# Mutational analysis of a minibinder against a DUF3224 domain-containing protein

The target was a DUF3224 domain-containing protein from Pseudomonadota.

Target sequence: MKHHSKGAFEVKLQPLDAYNRTEGSGLGRMSIDKQFHGELDATSQGEMLHAGNSKGSGGYVAIERVTGTLDGRRGAFSLQHNATMTNGVPYLDIIVVPGSGSGELVGLDGTMKIIIEAGGKHFYEFDYELAQ

Starting minibinder: GESVEEEIERRAREAYKEPEKAGELLRFAAEAIRSGREEEVLEAIRSSPVLREVLRFMIVVVEFFPKSPEEQRNFREVYELFESQ

A model of the two together, with the target as the first chain:
């Protein structure tokens, strides 16, 4: 059975010390902390590796662990991000890390979209299935 | 009072500790550029490792986690100056 859940979220990013300091690499790290509201009522913590350049191109990868309640089911799961910016054109793919569901969310599989509205508010749409 | 370079350095140190404050830094720097003081902003970029670190992480923040179109515009104006060197 396919589900579609949505809501708002806040995100806090903090730079972390880079341990790969290759000259000209452009590599960096940030921590991710989120508060999800709505049909996903949860917090997450994660880490991001990023690289970019001065010409509007770059990318990041991230993994975050989400803990809370999804449509009334309590548990946790992980999301992984793959994101690029190519000459100002963004691409973002967010999926449930295979096998990462726990508690009432065992067997969770899905994808998430991020929508950013005027004024800078962040929203998610989460399309998922839950193996019972 | 503070020079443009001194204020940019202070704001860069604040934004490094609290990335939410990067918008204020970018607004100040972009306004300085628009008012004909871009050489002072460029000198701050050249002389401040902390400012350069803030500008680097702001690439991903502005492009993937934007707060406003104004912040994106301000960032791009400052970052174009950074890449011109």
């Amino acid at each position: 059975m396919k589900h579609h859940s949505k809501g708002a979220f806040e995100v806090k990013l903090q730079p972390l010390d880079a341990y790969n300091r290759t000259e000209g690499s452009g590599l960096g790290r940030m921590s991710i902390d989120k508060q999800f509201h709505g049909e996903l009522d949860a917090t997450s913590q994660g880490e991001m590796l990023h690289a970019g350049n001065s010409k509007g191109s770059g990318g990041y990868v991230a993994i975050e662990r989400v803990t809370g309640t999804l449509d009334g089911r309590r548990g946790a799961f992980s999301l992984q991000h793959n994101a690029t910016m190519t000459n100002g054109v963004p691409y973002l793919d967010i999926i449930v890390v295979p096998g990462s569901g726990s508690g009432e969310l065992v067997g969770l599989d899905g994808t998430m979209k991020i929508i950013i509205e005027a004024g800078g508010k962040h929203f998610y749409e989460f399309d998922y299935e839950l193996a019972q | 009072g503070e020079s443009v370079e001194e204020e940019i350095e202070r704001r860069a140190r604040e934004a490094y500790k609290e990335p939410e404050k990067a918008g204020e830094l970018l607004r100040f720097a972009a306004e300085a550029i628009r008012s004909g003081r871009e050489e002072e902003v460029l000198e701050a970029i050249r002389s401040s490792p902390v400012l350069r670190e803030v500008l680097r992480f702001m690439i991903v923040v502005v492009e993937f986690f934007p707060k406003s179109p104004e912040e994106q515009r301000n960032f791009r104006e400052v970052y174009e100056l950074f890449e011109s060197q």

All structures and binding outcomes described here were predicted by computer, and none was measured.

## 1. Positions 56, 59 and 63

The first design carried lysine in place of Arg56, glutamine in place of Ile59 and tryptophan in place of Glu63, all in the binder's fourth helix. It was a better predicted binder than the starting sequence. Glu63 had rested against target Met85 alone, whereas the tryptophan also covered the target's Gly56, Ser57 and Gly58. Glycines leave a strand's backbone exposed, which suits a broad, flat ring. Gln59 exchanged packing on target Gly52 for a hydrogen bond to the backbone of Asn53, while Lys56, like the arginine, made only glancing contact. Although their contributions could not be separated, all three mutations were kept, and this design became the template, the sequence on which further mutations were made and judged.

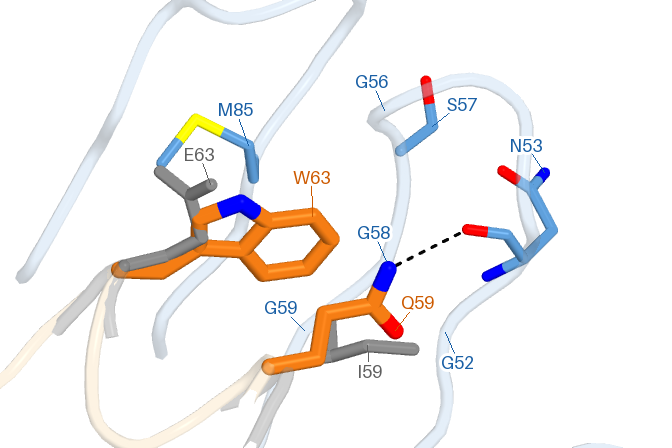
Tryptophan in place of Glu63 and glutamine in place of Ile59, with old side chains gray, new ones orange and target residues, including Asn53, Gly58 and Met85, blue. Throughout, dashed lines are the polar contacts of just the one model drawn; the discussion ignores those that don't recur across predictions.

## 2. Positions 16, 57 and 66

Histidine in place of Tyr16, isoleucine in place of Phe57 and lysine in place of Pro66 were together computed to be unfavorable. Tyr16, in the first helix, had packed on target Pro15 and hydrogen-bonded to Gln14 and Asp17, but histidine only grazed Pro15. In the loop after the fourth helix, Lys66 largely lost the proline's packing on target Ile116, along with a backbone hydrogen bond to His122. Ile57 retained the phenylalanine's partners, so the visible losses lay mainly at the other two positions. The template was retained.

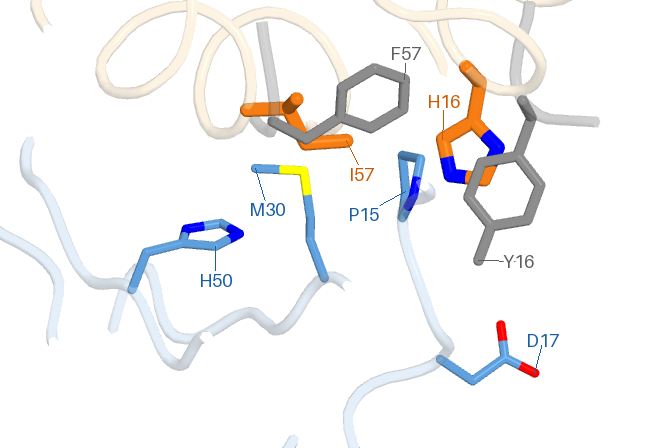
Isoleucine in place of Phe57 and histidine in place of Tyr16, with target Pro15, Asp17 and Met30.

## 3. Position 61

Tryptophan in place of Val61 was predicted to be severely damaging. The valine, in the fourth helix, had scarcely reached target Leu13, and the tryptophan packed on both Leu13 and Val11. However, the binder's Phe65 lost its packing on target Met48 and Tyr60. The bulky ring probably displaced Phe65 from a more valuable position, and the mutation was discarded.

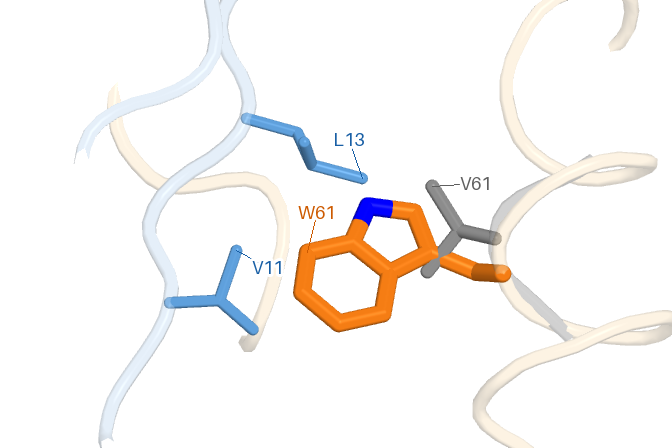
Tryptophan in place of Val61, with target Val11 and Leu13.

## 4. Position 57

With aspartate in place of Phe57, the design was a poorer predicted binder. The aspartate still met target Pro15 and Met30 and added a hydrogen bond to His50, but the binder's Tyr16 lost its packing on target Pro15, and Phe65 on Met48. Burying a carboxylate against nonpolar side chains means shedding water, a cost that the new bond apparently did not repay. Phenylalanine was kept.

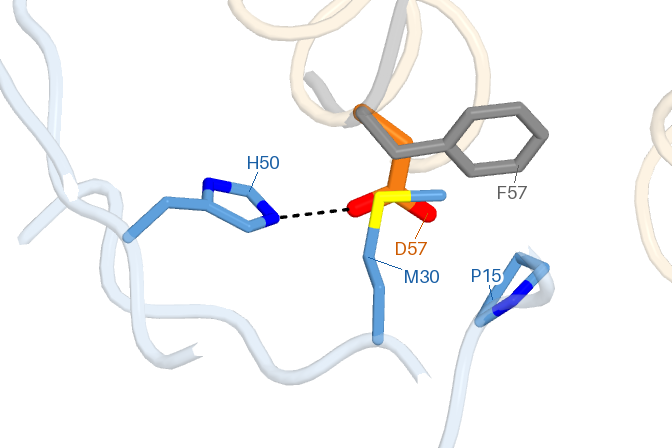
Aspartate in place of Phe57, with target Pro15, Met30 and His50.

## 5. Positions 17, 57 and 64

Arginine in place of Lys17, combined with leucine in place of both Phe57 and Phe64, was computed to be highly unfavorable. No reliable binding arrangement emerged, leaving only the earlier contacts to interpret. Lys17 had made a backbone hydrogen bond with target Gln14, Phe57 had covered Pro15 and Met30, and Phe64 had lain on Tyr60, Ala83 and Thr84. Shrinking two aromatic side chains on the same helix may have left these surfaces underfilled. None of the mutations was adopted.

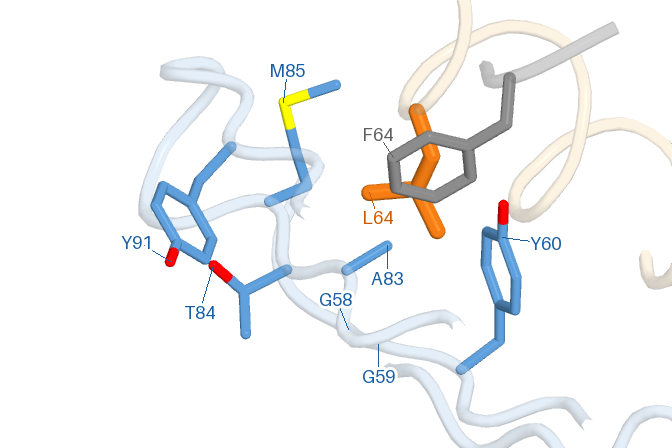
Leucine in place of Phe64, with target Tyr60, Ala83, Thr84 and Met85.

## 6. Positions 57 and 63

Glutamate in place of Phe57 and isoleucine in place of Trp63 gave a much poorer predicted binder. Glu57 kept contact with target Pro15 but lost Met30. Ile63 packed on target Met85 and Pro90, leaving the stretch from Gly56 to Gly58 that the tryptophan had covered. A charge at a nonpolar site and the loss of the flat ring could each have contributed, and the template stood.

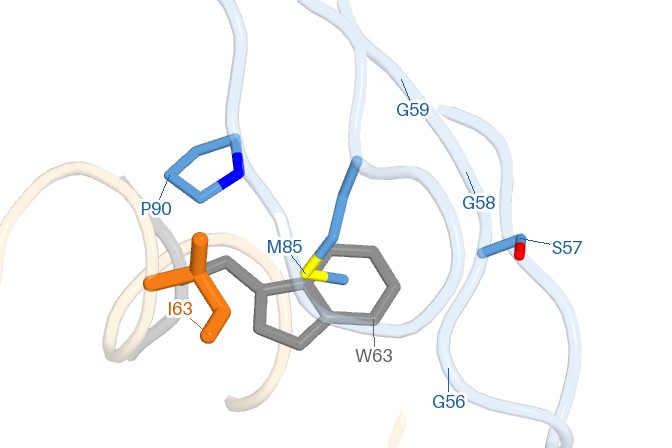
Isoleucine in place of Trp63, with target Gly56, Ser57, Gly58, Met85 and Pro90.

## 7. Positions 17 and 60

Tyrosine in place of Lys17 and isoleucine in place of Val60 were jointly predicted to be advantageous. In the fourth helix, Val60 had packed on target Met48 and His50, and the isoleucine extended this contact to Met30 and Tyr60. Its extra carbon plausibly filled spare room in a largely hydrophobic patch. Tyr17, in the loop after the first helix, only brushed target Gln14, where the lysine had made a backbone hydrogen bond. The contacts pointed toward Ile60, although neither mutation was tested alone, and both entered the template.

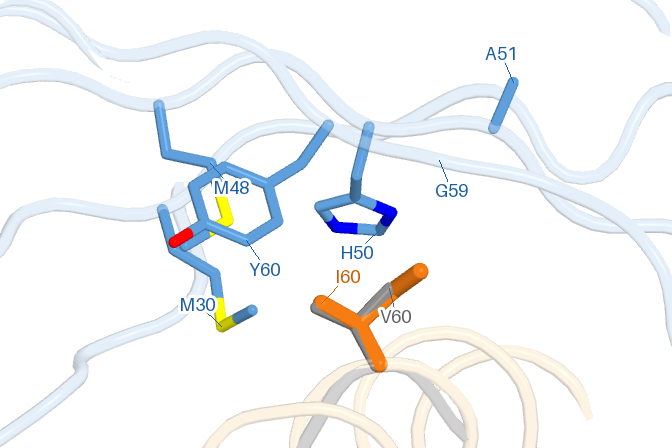
Isoleucine in place of Val60, with target Met30, Met48, His50 and Tyr60.

## 8. Positions 59 and 63

This design had serine in place of Gln59 and glutamine in place of Trp63, a pairing predicted to be very damaging. The complex could not be modelled with confidence. Serine may have been too short to reach the backbone of target Asn53, and glutamine offered no ring to lay across Gly56 to Gly58 and Met85. Both mutations were dropped.

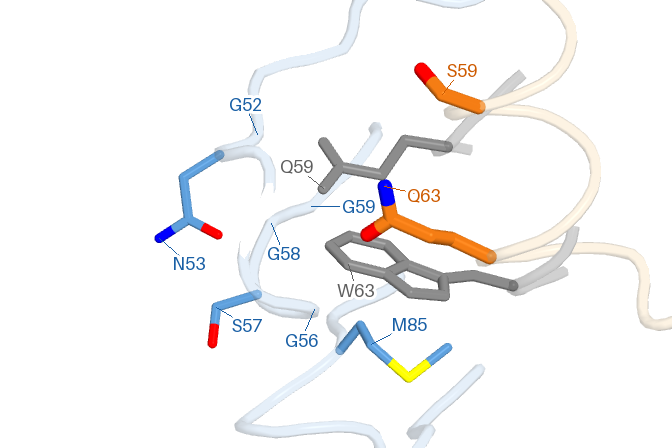
Glutamine in place of Trp63 and serine in place of Gln59, with target Asn53, Gly56, Gly58 and Met85.

## 9. Positions 56 and 79

Tryptophan in place of Lys56, with leucine in place of Tyr79, was computed to be strongly unfavorable, and the binder's placement became uncertain. In the template, Lys56 had packed on target Gly26 and hydrogen-bonded to the backbone of Leu27. Tyr79, in the fifth helix, had packed on target Ser54 and bonded to the backbone there and at Asn53. Leucine lacks a hydrogen-bonding side chain, and a rigid tryptophan might not fit where a flexible lysine had. The template did not change.

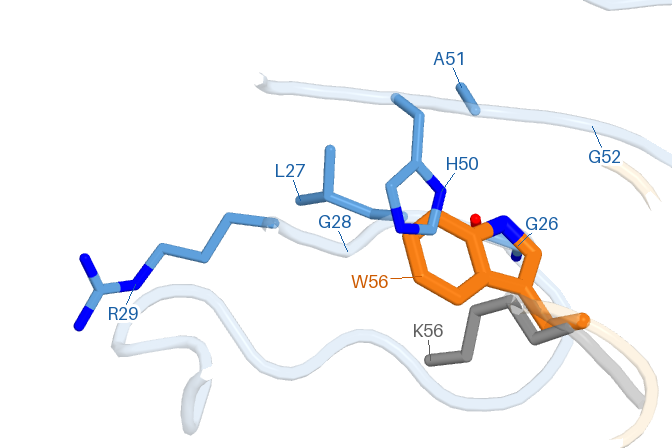
Tryptophan in place of Lys56, with the variant laid onto the earlier design's pose beside target Gly26, Leu27 and His50.

## 10. Positions 56, 66 and 83

Aspartate in place of Lys56, glutamine in place of Pro66 and asparagine in place of Glu83 produced a far poorer predicted binder. The short, acidic Asp56 lost the lysine's contacts with target Gly26 and Leu27, and the binder's Gln59 lost its bond to target Asn53. Gln66 still packed on target Ile116, though without proline's rigidity. In the fifth helix, Asn83 kept the packing on target Ser54 and added a hydrogen bond to its backbone. That gain evidently did not offset the other changes, and the design was set aside.

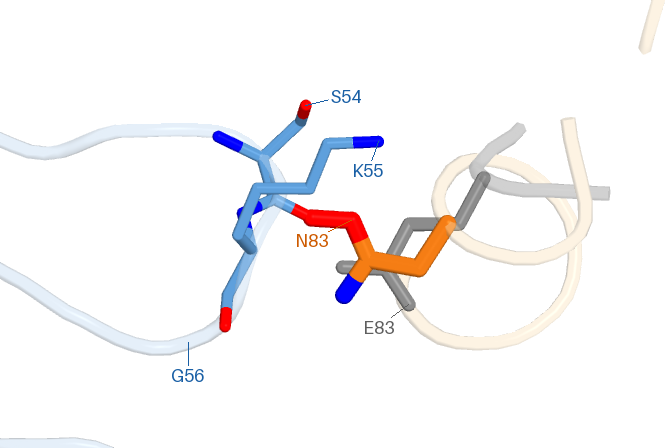
Asparagine in place of Glu83, with target Ser54, Lys55 and Gly56.

## 11. Position 16

Glutamate in place of Tyr16 was computed to be favorable. Its own contacts did not explain this, since a hydrogen bond to target Asp17 gave way to two negative charges in close proximity. However, the binder's neighboring Tyr17 now packed on and hydrogen-bonded to that aspartate, and Val61 gained packing on target Met30, although Pro19 lost its contact with target Gln14. The benefit may therefore have been indirect, with one tyrosine settling in once the other was removed. Glu16 joined the template.

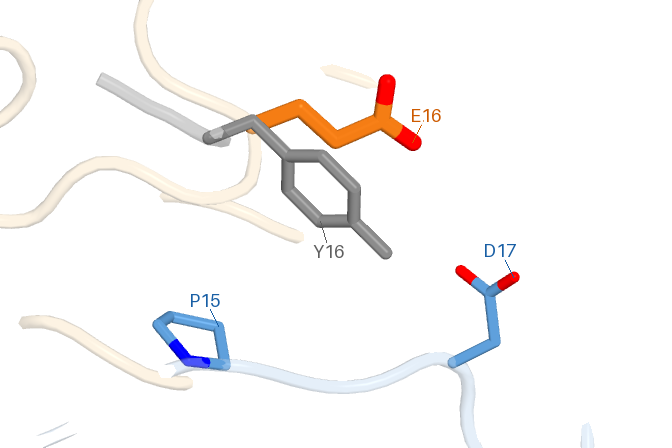
Glutamate in place of Tyr16, with target Pro15 and Asp17.

## 12. Position 65

Leucine in place of Phe65 was predicted to be highly damaging, and no dependable complex was obtained. Just beyond the fourth helix, the phenylalanine had packed among target Val11, Leu13, Met48 and Tyr60. Because leucine is also hydrophobic, this single mutation suggested that the site required the size or flat shape of the ring. Phe65 was retained.

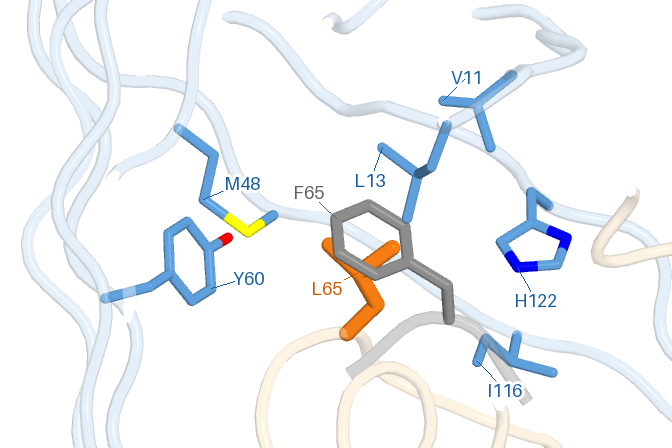
Leucine in place of Phe65, with target Val11, Leu13, Met48 and Tyr60.

## 13. Positions 5, 57 and 67

A design with arginine in place of Glu5, isoleucine in place of Phe57 and glycine in place of Lys67 was a much poorer predicted binder. Position 5 made no lasting target contact, position 67 made only slight ones, and Ile57 still packed on target Pro15 and Met30. The mutated positions thus explained little directly. Elsewhere, binder residues 64 to 66 gained contacts, but Gln59 lost its bond to target Asn53 and Ile60 its packing on Met48. A branched side chain in the helix or a more flexible loop may have shifted the fit. The mutations were not kept.

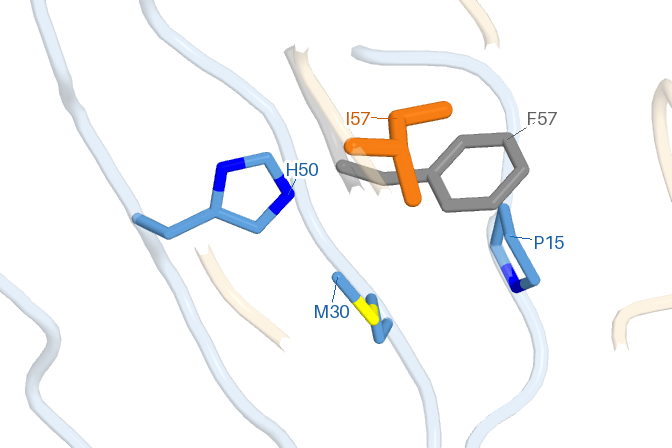
Isoleucine in place of Phe57, with target Pro15, Met30 and His50.

## 14. Positions 64 and 66

Tyrosine in place of Phe64 and isoleucine in place of Pro66 were computed to be very unfavorable in combination. No credible arrangement of the two proteins was found. Phe64 had packed on target Tyr60, Ala83, Thr84 and Met85, where an added hydroxyl might have lacked room or a partner. Replacing Pro66, which had rested on target Ile116, could also have loosened the loop holding Phe65. The template was left as it was.

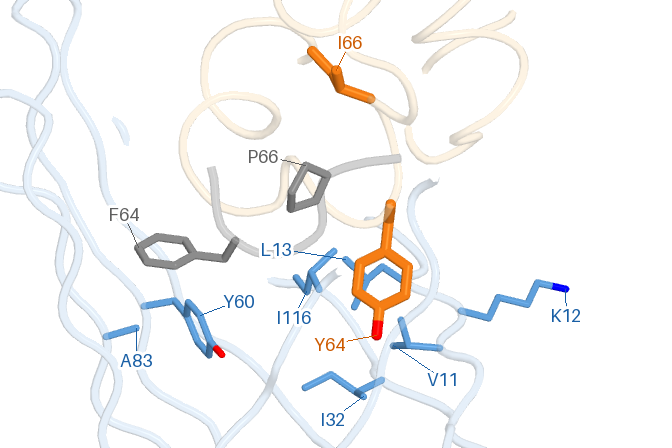
Tyrosine in place of Phe64 and isoleucine in place of Pro66, with the variant laid onto the earlier design's pose near target Tyr60, Ala83 and Ile116.

## 15. Positions 17, 63 and 72

Lysine in place of Tyr17, phenylalanine in place of Trp63 and tyrosine in place of Gln72 were together predicted to be severely damaging. The lysine gave up the tyrosine's contacts along target Gln14 to Asp17, apart from a light touch on Gln14. Phe63 packed on target Met85 and Gly88 but left Gly56 to Gly58, suggesting that a smaller aromatic ring could not span the site, and the binder's Gln59 lost its bond to target Asn53. Position 72 had no steady target contact with either side chain. The design was rejected.

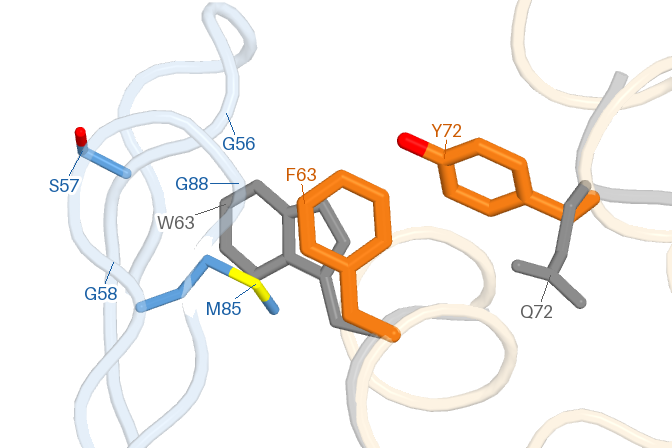
Phenylalanine in place of Trp63 and tyrosine in place of Gln72, with target Gly56, Gly58, Met85 and Gly88.

## 16. Positions 19 and 67

With leucine in place of Pro19 and alanine in place of Lys67, the design was a far poorer predicted binder. Pro19, in the second helix, had packed on target Pro15, whereas the leucine met Leu13. The binder's Tyr17 lost its backbone hydrogen bond with target Gln14, and Ile60 its packing on Met48. Ala67 gave up only marginal contacts. Proline may have held the preceding loop in shape, although its role was not isolated. Neither mutation was carried forward.

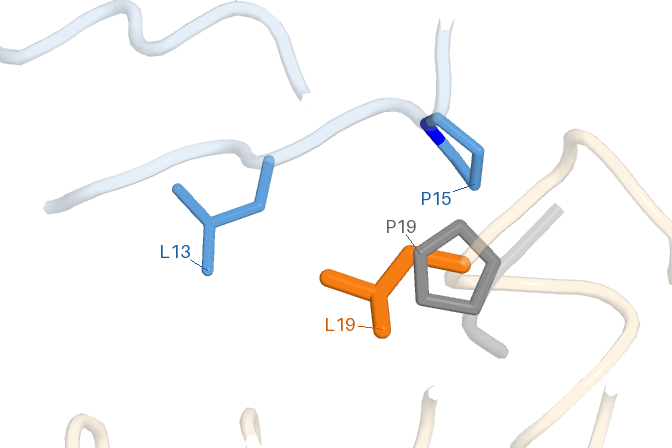
Leucine in place of Pro19, with target Leu13 and Pro15.

## 17. Positions 18, 59 and 63

Lysine in place of Glu18, glycine in place of Gln59 and glutamate in place of Trp63 were computed to be strongly unfavorable. The modelled pose was unreliable. Glu18 had made no consistent target contact, but glycine removed the side chain that reached target Asn53 and may have weakened the helix. Glutamate also replaced the ring that had covered the target's glycine-rich strand. The template again stood.

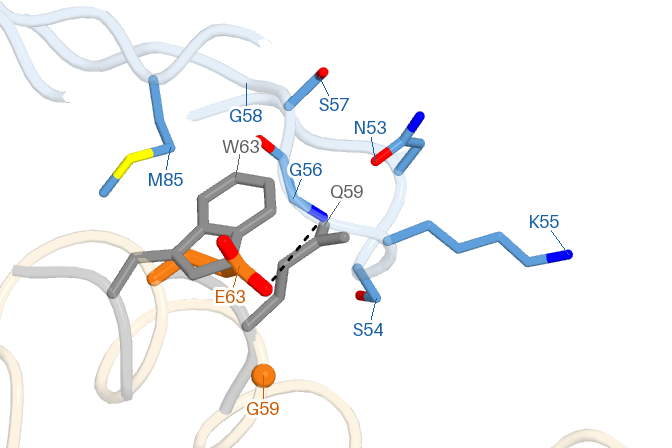
Glutamate in place of Trp63 and glycine in place of Gln59, with target Asn53, Gly56, Gly58 and Met85.

## What the predictions favored

Design 11 was the best overall, a far better predicted binder than the starting sequence, with a confidently modelled interface. It differed from the start at Glu16, Tyr17, Lys56, Gln59, Ile60 and Trp63.

Final sequence: GESVEEEIERRAREAEYEPEKAGELLRFAAEAIRSGREEEVLEAIRSSPVLREVLKFMQIVVWFFPKSPEEQRNFREVYELFESQ

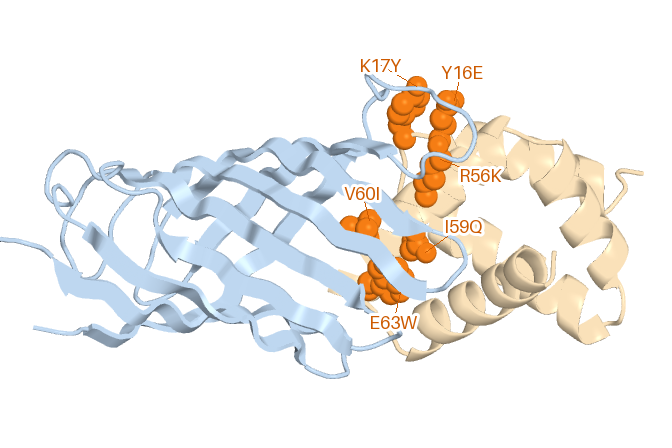
The final complex, with the target pale blue, the binder pale orange and side chains that differ from the start as orange spheres.

The predictions favored a hydrophobic face on the binder's fourth helix and the following loop, laid against the target's strands. Phe65, among target Val11, Leu13, Met48 and Tyr60, and Phe57, on Pro15 and Met30, had the most direct support from single mutations. Beside them, the favored pattern was a mid-sized aliphatic residue at 60, a small one at 61, tryptophan at 63 over target Gly56 to Gly58 and Met85, and phenylalanine at 64, although the evidence for 60, 63 and 64 came from combined mutations.

Around this core, the preferred design used polar side chains with long reach: Gln59 to the backbone of target Asn53, Lys56 against Gly26, and Arg52 in a salt bridge with Glu23. Binder Tyr17, with glutamate beside it, lay along target Gln14 to Asp17, while Tyr79 and Phe82 rested on target Ser54. Prolines 19 and 66 were best left in place, though neither was tested alone.

The changes to avoid, on these predictions, were smaller replacements for the core aromatic residues, a negative charge at 57 and added bulk at 61. New contacts were of little value when they came at the expense of the existing hydrophobic fit.